The target is a BTB domain-containing protein from Araneoidea.

Target sequence: MKENRDNKVNITDLTPQVFKTMLTYIYSGKTGELTVQSAGELLFAADKYELLDLKRVCCDKLKSCISVENVLKTLVLGYLHDKDLKMFAMDFICNSCEEFEALEKTTEWKNLREKIPSLAMDVLTGLVKSKDKKLKRYK

Starting minibinder sequence: PSEEDRENFKLLRIVVAIAREFLSNDEVSDKDKQEIKIFLRKVIEKYLPVLKKNPKLLKELKDLAYGN

Predicted complex (target, then binder):
């Protein structure tokens, strides 16, 4: 990121609220209270502008809040923005989420299959490998 | 300038670029514009020692935070 971006930034995908949170972080070192939703929006901005410390803050919040209800969204965010976050969400699906059948019926899973089929295949492959590993360890 | 100084200038140039876009956008409410200016003033205060090393950047930030 360099000199030819000094005066021209496309911001149609940022909101004033996200920018104010970013500024708060810049001057105070704190974002204030983040939700899963706001951490995801801020992660997009942090990745776009290469704000590595802020990106880490957002990813840490998403990891700490990971649940069956948000894991697929978190996986997509990791796929787009942060490899470590992607791996964390994948690990949660494969090793800590007992009921993938419930996830499979969600609108979020259907959207993932349609929009990013390679990532959906990675999930299914990971689930098969995890199941095979558990069987071997059980023996 | 130190590596830390260069990283700070890079960050502050991003702030200038984004702030200029929001403050010039008629679709951004006057309330949001005023809040952005308040936050820019806090950024200027935090980074004043390093901004003294870059008077052009300091002027750009001041114009956005205090200008009309």

Every structure and outcome described here reflects how a computational model sees the interface, and none comes from a laboratory measurement.

## Design 1: positions 14, 32 and 42

With I14→P/D32→W/K42→S, the binder greatly underperforms in silico against the starting sequence, which serves as the template. In the template, I14 on helix 1 rests against target Y49. On helix 2, D32 touches target P16 and forms a salt bridge with target K20, while K42 lies against target Y27. The variant cannot be placed reliably, so its contacts are unknown. Proline may distort helix 1, and tryptophan cannot keep the salt bridge, but no single change can be blamed.

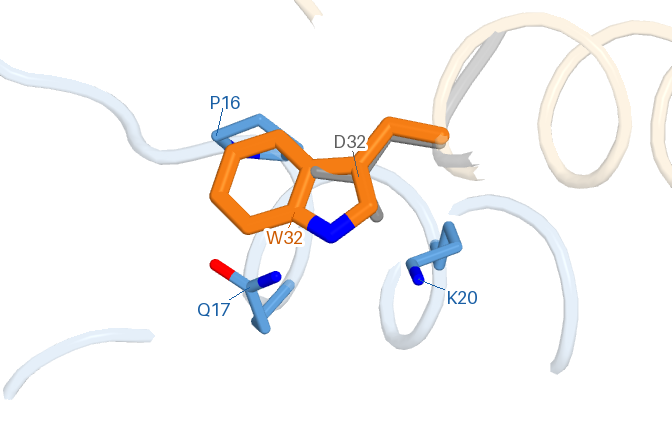
Binder change D32→W laid onto the template's pose, with the old side chain in gray, the new one in orange and target P16, Q17 and K20 in blue. Throughout, dashed lines are the polar contacts of just the one model drawn; the text counts only contacts that most of the models share.

## Design 2: positions 18, 20 and 60

Predicted affinity is much lower after I18→V/R20→Q/E60→A. On helix 1, I18 meets target L14, F19 and Y49; the shorter valine exchanges target L14 for target M22. Binder I36 also picks up target K20, while binder positions 20 and 60 make no lasting contact before or after. Valine may fill the hydrophobic site less completely, although the other changes could act through the binder's own fold.

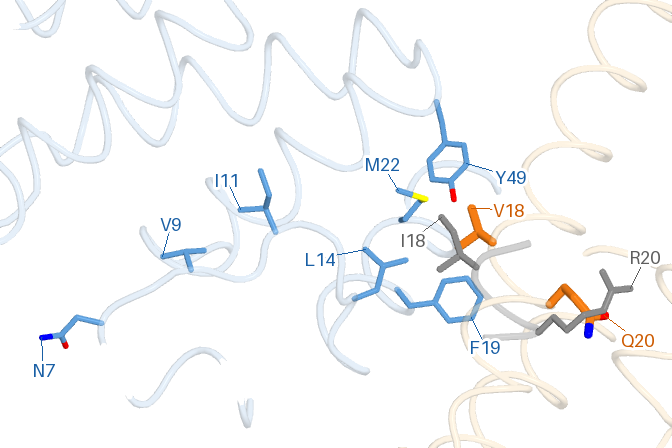
Binder changes I18→V/R20→Q, with target residues including L14, F19, M22 and Y49.

## Design 3: positions 36 and 46

The pair I36→Y/K46→M underperforms the template by a wide margin in silico. Both positions lie on helix 2, where I36 contacts target F19 and K46 contacts target Y27. No dependable binding mode emerges for the variant. Tyrosine is plausibly too bulky for the space beside target F19, but its effect cannot be separated from that of losing the lysine.

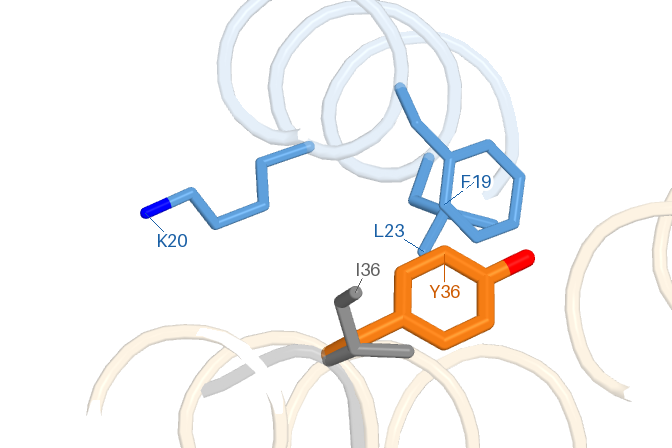
Binder change I36→Y laid onto the template's pose, near target F19, K20 and L23.

## Design 4: positions 32, 36 and 47

Combining D32→S/I36→L/Y47→F lowers predicted affinity sharply. In the template, D32 pairs with target K20, I36 sits against target F19, and Y47 both touches target I26 and hydrogen-bonds to its backbone. The variant's placement is uncertain, leaving only chemical inference: serine removes the charge, leucine alters the packing shape, and phenylalanine lacks the hydroxyl that can donate a hydrogen bond.

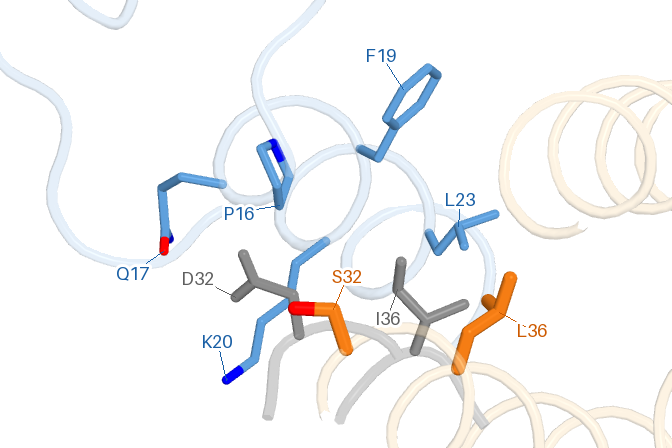
Binder changes D32→S/I36→L, with target P16, Q17, F19, K20 and L23.

## Design 5: positions 14, 19 and 21

For I14→W/A19→R/E21→V, predicted affinity falls far below the template's. The original helix 1 residues contact target Y49, F19 and I11, respectively, and the model finds no convincing arrangement for their replacements. A long, charged arginine seems a poor match for the spot where alanine meets an aromatic ring, though the tryptophan and valine may also contribute.

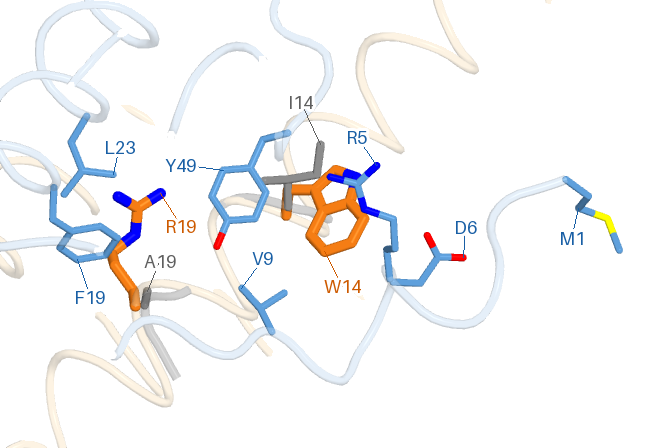
Binder changes I14→W/A19→R, with target residues including F19, L23 and Y49.

## Design 6: positions 19 and 60

The design carrying A19→I/E60→D underperforms heavily in silico. Binder A19 touches target F19, whereas E60 on helix 3 has no regular partner on the target. The new complex is too uncertain to read, but suspicion falls mainly on binder position 19. Since designs with either arginine or isoleucine there fare badly, the likely constraint is size, which hydrophobic character does not make up for.

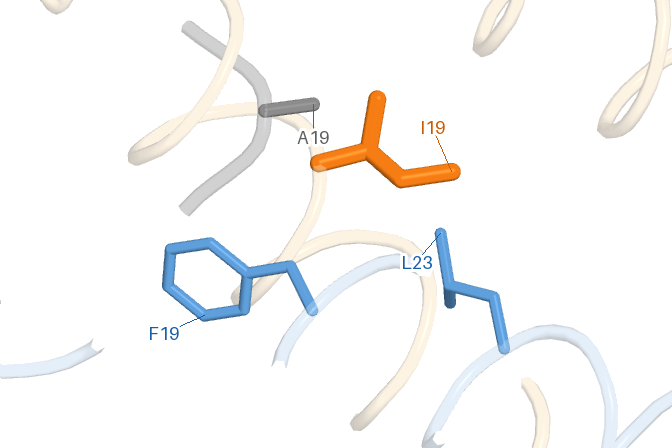
Binder change A19→I beside target F19 and L23.

## Design 7: positions 32 and 40

A large drop in predicted affinity follows D32→S/L40→K. The template's D32 engages target P16 and K20, and its L40, further along helix 2, lies against target L23. The variant has no trustworthy docked structure. It probably both loses a salt bridge and brings a charge into a nonpolar contact, either of which could be costly.

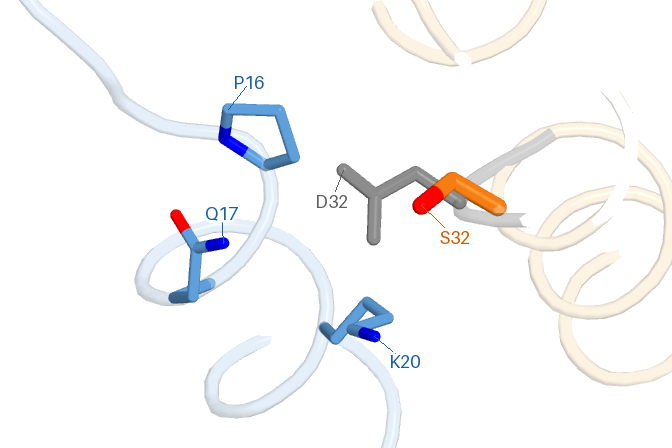
Binder change D32→S near target P16, Q17 and K20.

## Design 8: positions 21 and 22

With E21→Q/F22→M, the binder outperforms the template in silico. On helix 1, Q21 keeps the glutamate's contact with target I11 and adds target V9. Binder M22 gives up the phenylalanine's contact with target I11 but retains target L14, T15, P16 and F19. A neutral amide may suit these nonpolar neighbours better than a carboxylate, and methionine may adapt readily to the surface, but neither effect is isolated. Both changes are carried forward in the new template.

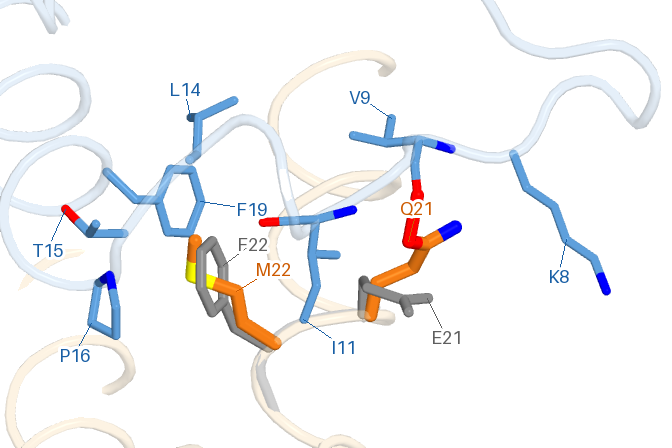
Binder changes E21→Q/F22→M, with target residues including V9, I11, L14, P16 and F19.

## Design 9: positions 18 and 35

Introducing I18→T/E35→D leaves predicted affinity much lower. In the current template, I18 is surrounded by target L14, F19, M22 and Y49, and E35 on helix 2 forms a salt bridge with target K20. The variant cannot be positioned with confidence. Threonine is probably too small and polar for this hydrophobic site; the effect of shortening the acid cannot be judged from this design alone.

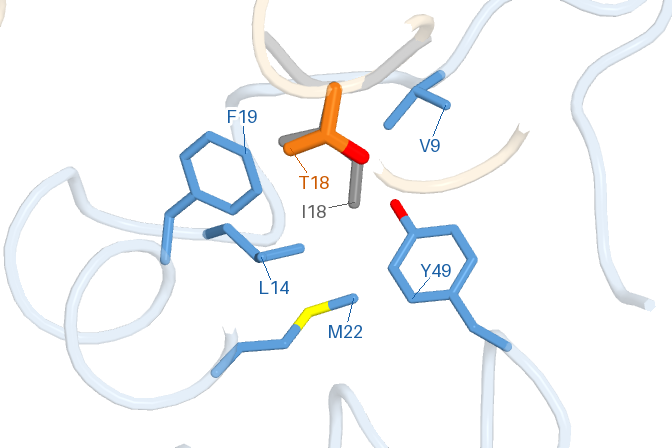
Binder change I18→T laid onto the template's pose, among target V9, L14, F19, M22 and Y49.

## Design 10: positions 10, 22 and 60

The combination K10→R/M22→F/E60→Q performs about as well as the template in silico and is not kept. Where K10 on helix 1 only grazes target E50, arginine hydrogen-bonds to that residue's backbone. Binder F22 covers the same target residues as the methionine, Q60 makes no consistent contact, and the binder's loop residue V28 loses target P16. The tolerance of phenylalanine suggests that binder Q21 mattered in design 8, although gains and losses could be cancelling here.

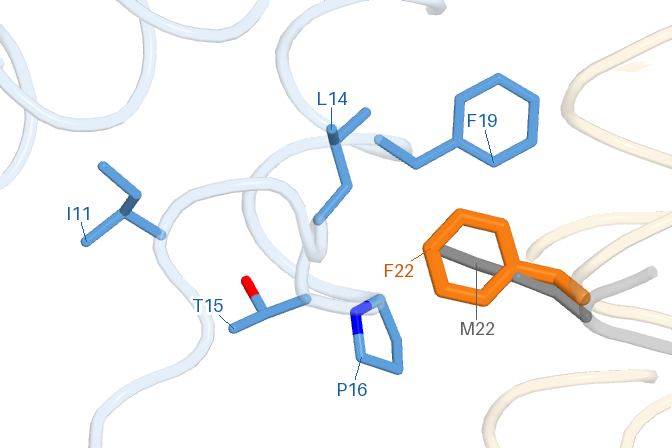
Binder change M22→F, with target I11, L14, T15, P16 and F19.

## Design 11: positions 11, 17 and 21

Predicted affinity drops steeply with L11→F/A17→S/Q21→R. All three lie on helix 1. Binder F11 keeps the leucine's contacts with target I26 and L51, and position 17 remains without a stable partner. Binder R21 leaves target V9 and I11 and only brushes target D13. That lost packing may be responsible, as may the weaker helix preference of serine. A new hydrogen bond from binder K46 to the backbone of target Y27 does not compensate.

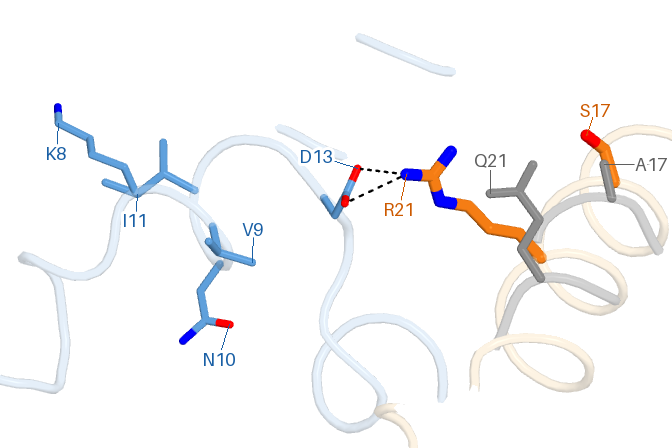
Binder changes A17→S/Q21→R, with target K8, V9, N10, I11 and D13.

## Design 12: positions 18, 22 and 39

After I18→L/M22→I/F39→Q, predicted affinity is essentially unchanged, and the template stands. Binder L18 preserves the isoleucine's contacts, but I22 reaches only target F19. On helix 2, Q39 keeps the phenylalanine's packing against target K20, L23 and Y27, and adds hydrogen bonds to target T24, Y27 and the K20 backbone. Binder D32 also bonds to target Q17. These polar gains may offset the thinner packing at binder position 22.

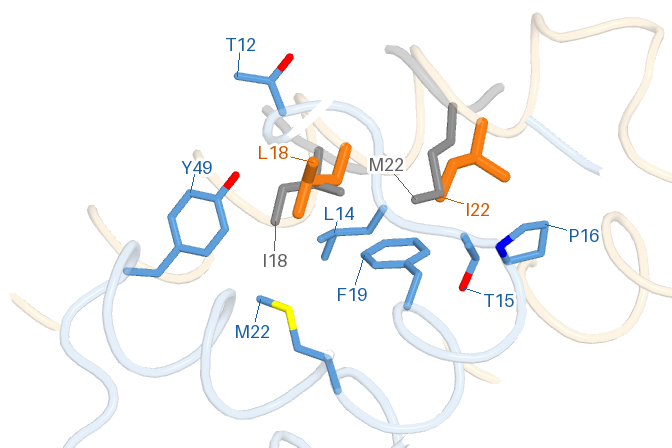
Binder changes I18→L/M22→I, with target residues including L14, P16, F19, M22 and Y49.

## Design 13: positions 11 and 43

The L11→I/V43→F design underperforms the template in silico. Binder I11 holds target I26 but loses target L51, while F43 on helix 2 touches target I26 and Y27 as valine does. Nearby, binder F39 loses target Y27, binder L40 loses target L23, and binder Y47 loses its hydrogen bond to the target backbone. The pattern suggests that the larger ring wedges helix 2 away, although the change on helix 1 may share the cost.

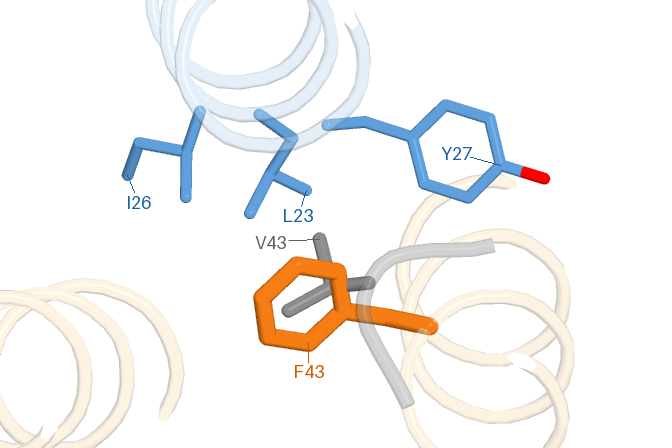
Binder change V43→F beside target L23, I26 and Y27.

## Design 14: positions 18 and 22

Making I18→Y/M22→W gives far lower predicted affinity. Binder Y18 gains target I11 and D13 while losing target M22, and binder W22 loses target L14. Elsewhere, binder K10 bonds to the backbones of target Y49 and E50, and binder I14 reaches target L51. The contacts alone do not explain so large a decline. One possibility is that neighbouring bulky rings keep helix 1 from seating well.

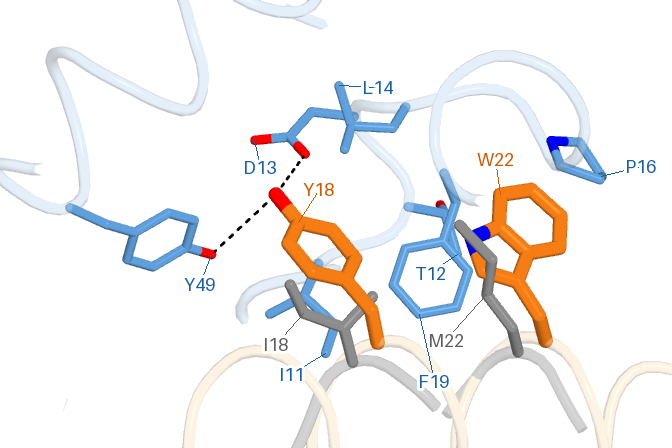
Binder changes I18→Y/M22→W, with target residues including I11, D13, L14, F19 and Y49.

## Design 15: positions 10, 11 and 39

Predicted affinity is higher with K10→R/L11→Q/F39→L. In place of the lysine's glancing contact, R10 lies against target E50 and hydrogen-bonds to the backbones of target Y49 and E50. Binder Q11 still meets target I26 and L51, and binder L39 still meets target K20, L23 and Y27. Arginine is well suited to bridging backbone carbonyls, but it brings no net gain in design 10, so the benefit may depend on the combination. All three changes enter the template.

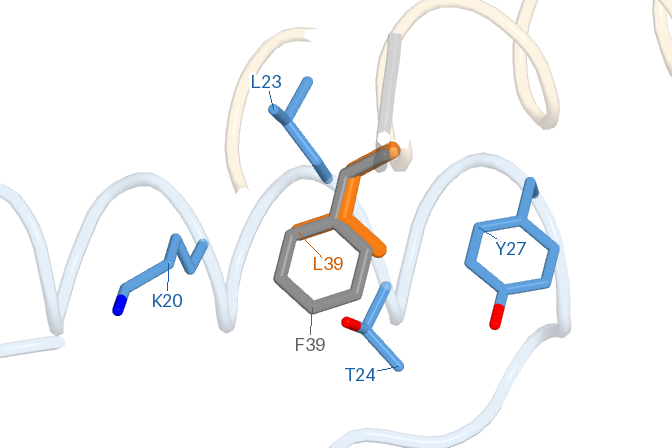
Binder change F39→L, with target K20, L23, T24 and Y27.

## Design 16: positions 1 and 62

In silico, P1→M/K62→E is level with the new template and is not adopted. Position 1 is at the binder's amino terminus and position 62 is on helix 3. Neither engages the target consistently before or after, which probably explains why even a charge reversal makes little difference.

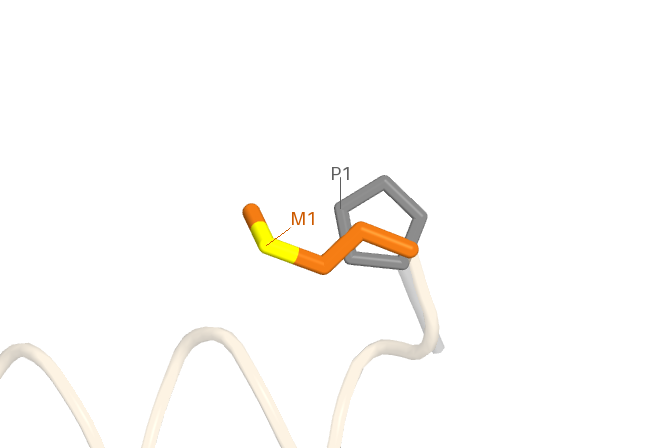
Binder change P1→M, with no target residue close enough to be drawn.

## Design 17: positions 18 and 35

The changes I18→L/E35→D leave predicted affinity about the same, so the template is retained. Binder L18 loses target L14 but keeps target F19, M22 and Y49. Binder D35 preserves the salt bridge with target K20 and also rests against it. Because aspartate is tolerated here, threonine at binder position 18 becomes the likelier cause of the decline in design 9.

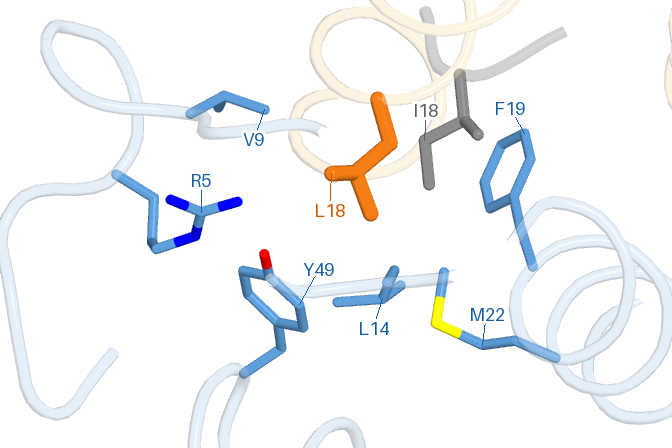
Binder change I18→L, with target residues including L14, F19, M22 and Y49.

## Design 18: positions 42, 54 and 67

With K42→P/N54→D/G67→S, the design roughly matches the template in silico and is set aside. Binder P42 touches target Y27 as the lysine does, and loop positions 54 and 67 form no persistent contacts. Binder K46 gains a hydrogen bond to the backbone of target I26, while binder Q11 and I36 lose target L51 and K20, respectively. Proline usually strains a helix, and the contacts do not show why helix 2 accepts it.

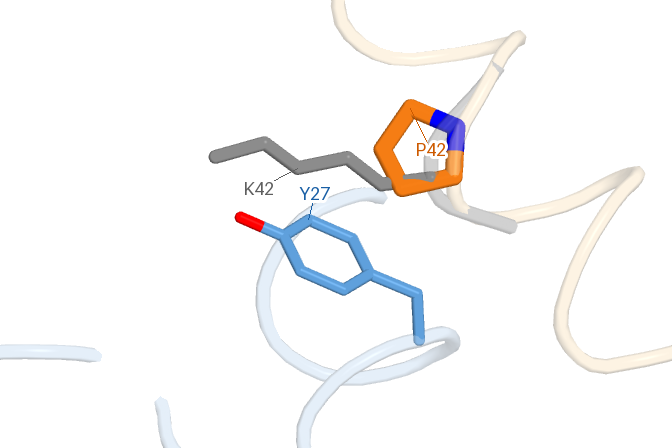
Binder change K42→P beside target Y27.

## Design 19: positions 9, 31 and 42

No appreciable shift in predicted affinity accompanies F9→L/K31→Q/K42→P, and the template stays in place. Binder positions 9 and 31 lack stable target contacts in either form. Binder P42 again meets target Y27, while binder Q11 loses target I26. The lysine at binder position 42 thus appears dispensable, which points toward the other two changes as the source of the decline in design 1.

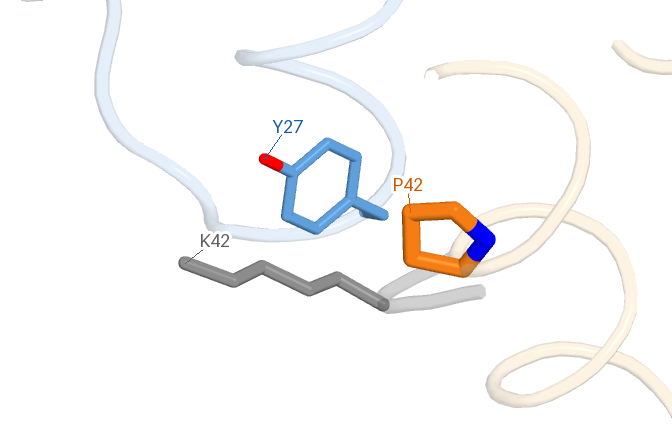
Binder change K42→P, shown with target Y27.

## The final design and what the target favors

The best design overall is design 15, which carries K10→R/L11→Q/E21→Q/F22→M/F39→L relative to the start. Its predicted affinity is higher than that of the starting binder, and its interface is modelled with confidence.

Final sequence: PSEEDRENFRQLRIVVAIARQMLSNDEVSDKDKQEIKILLRKVIEKYLPVLKKNPKLLKELKDLAYGN

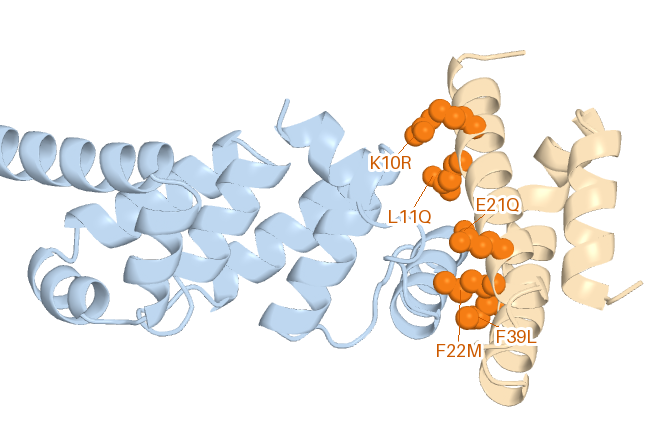
The whole final complex, with the target in pale blue, the binder in pale orange and the side chains that differ from the start as orange spheres.

The predictions favor a binder whose first two helices cover the hydrophobic surface formed by target L14, F19, M22, L23, I26, Y27 and Y49. On binder helix 1, this means nonpolar I14 and V15, isoleucine or leucine at 18, a small alanine at 19, and methionine or phenylalanine at 22. Around that core, the preferred combination has arginine at 10 bonding to the target backbone and glutamines at 11 and 21, although Q21 has no persistent contact in the final complex.

On binder helix 2, the predictions favor aliphatic residues at 36, 40 and 43, acids at 32 and 35 facing target K20, and a tyrosine at 47 that can bond to the backbone of target I26. Binder position 39 is more permissive, accepting leucine, phenylalanine or glutamine, while positions 42 and 46 flank target Y27.

Lower predicted affinity accompanies small, polar or aromatic residues at binder position 18, added bulk at 19, 36 or 43, proline or tryptophan at 14, positive charge at 21 or 40, and loss of the acid at 32. Because each of these appears alongside other changes, they are best treated as likely hazards whose individual costs remain unresolved.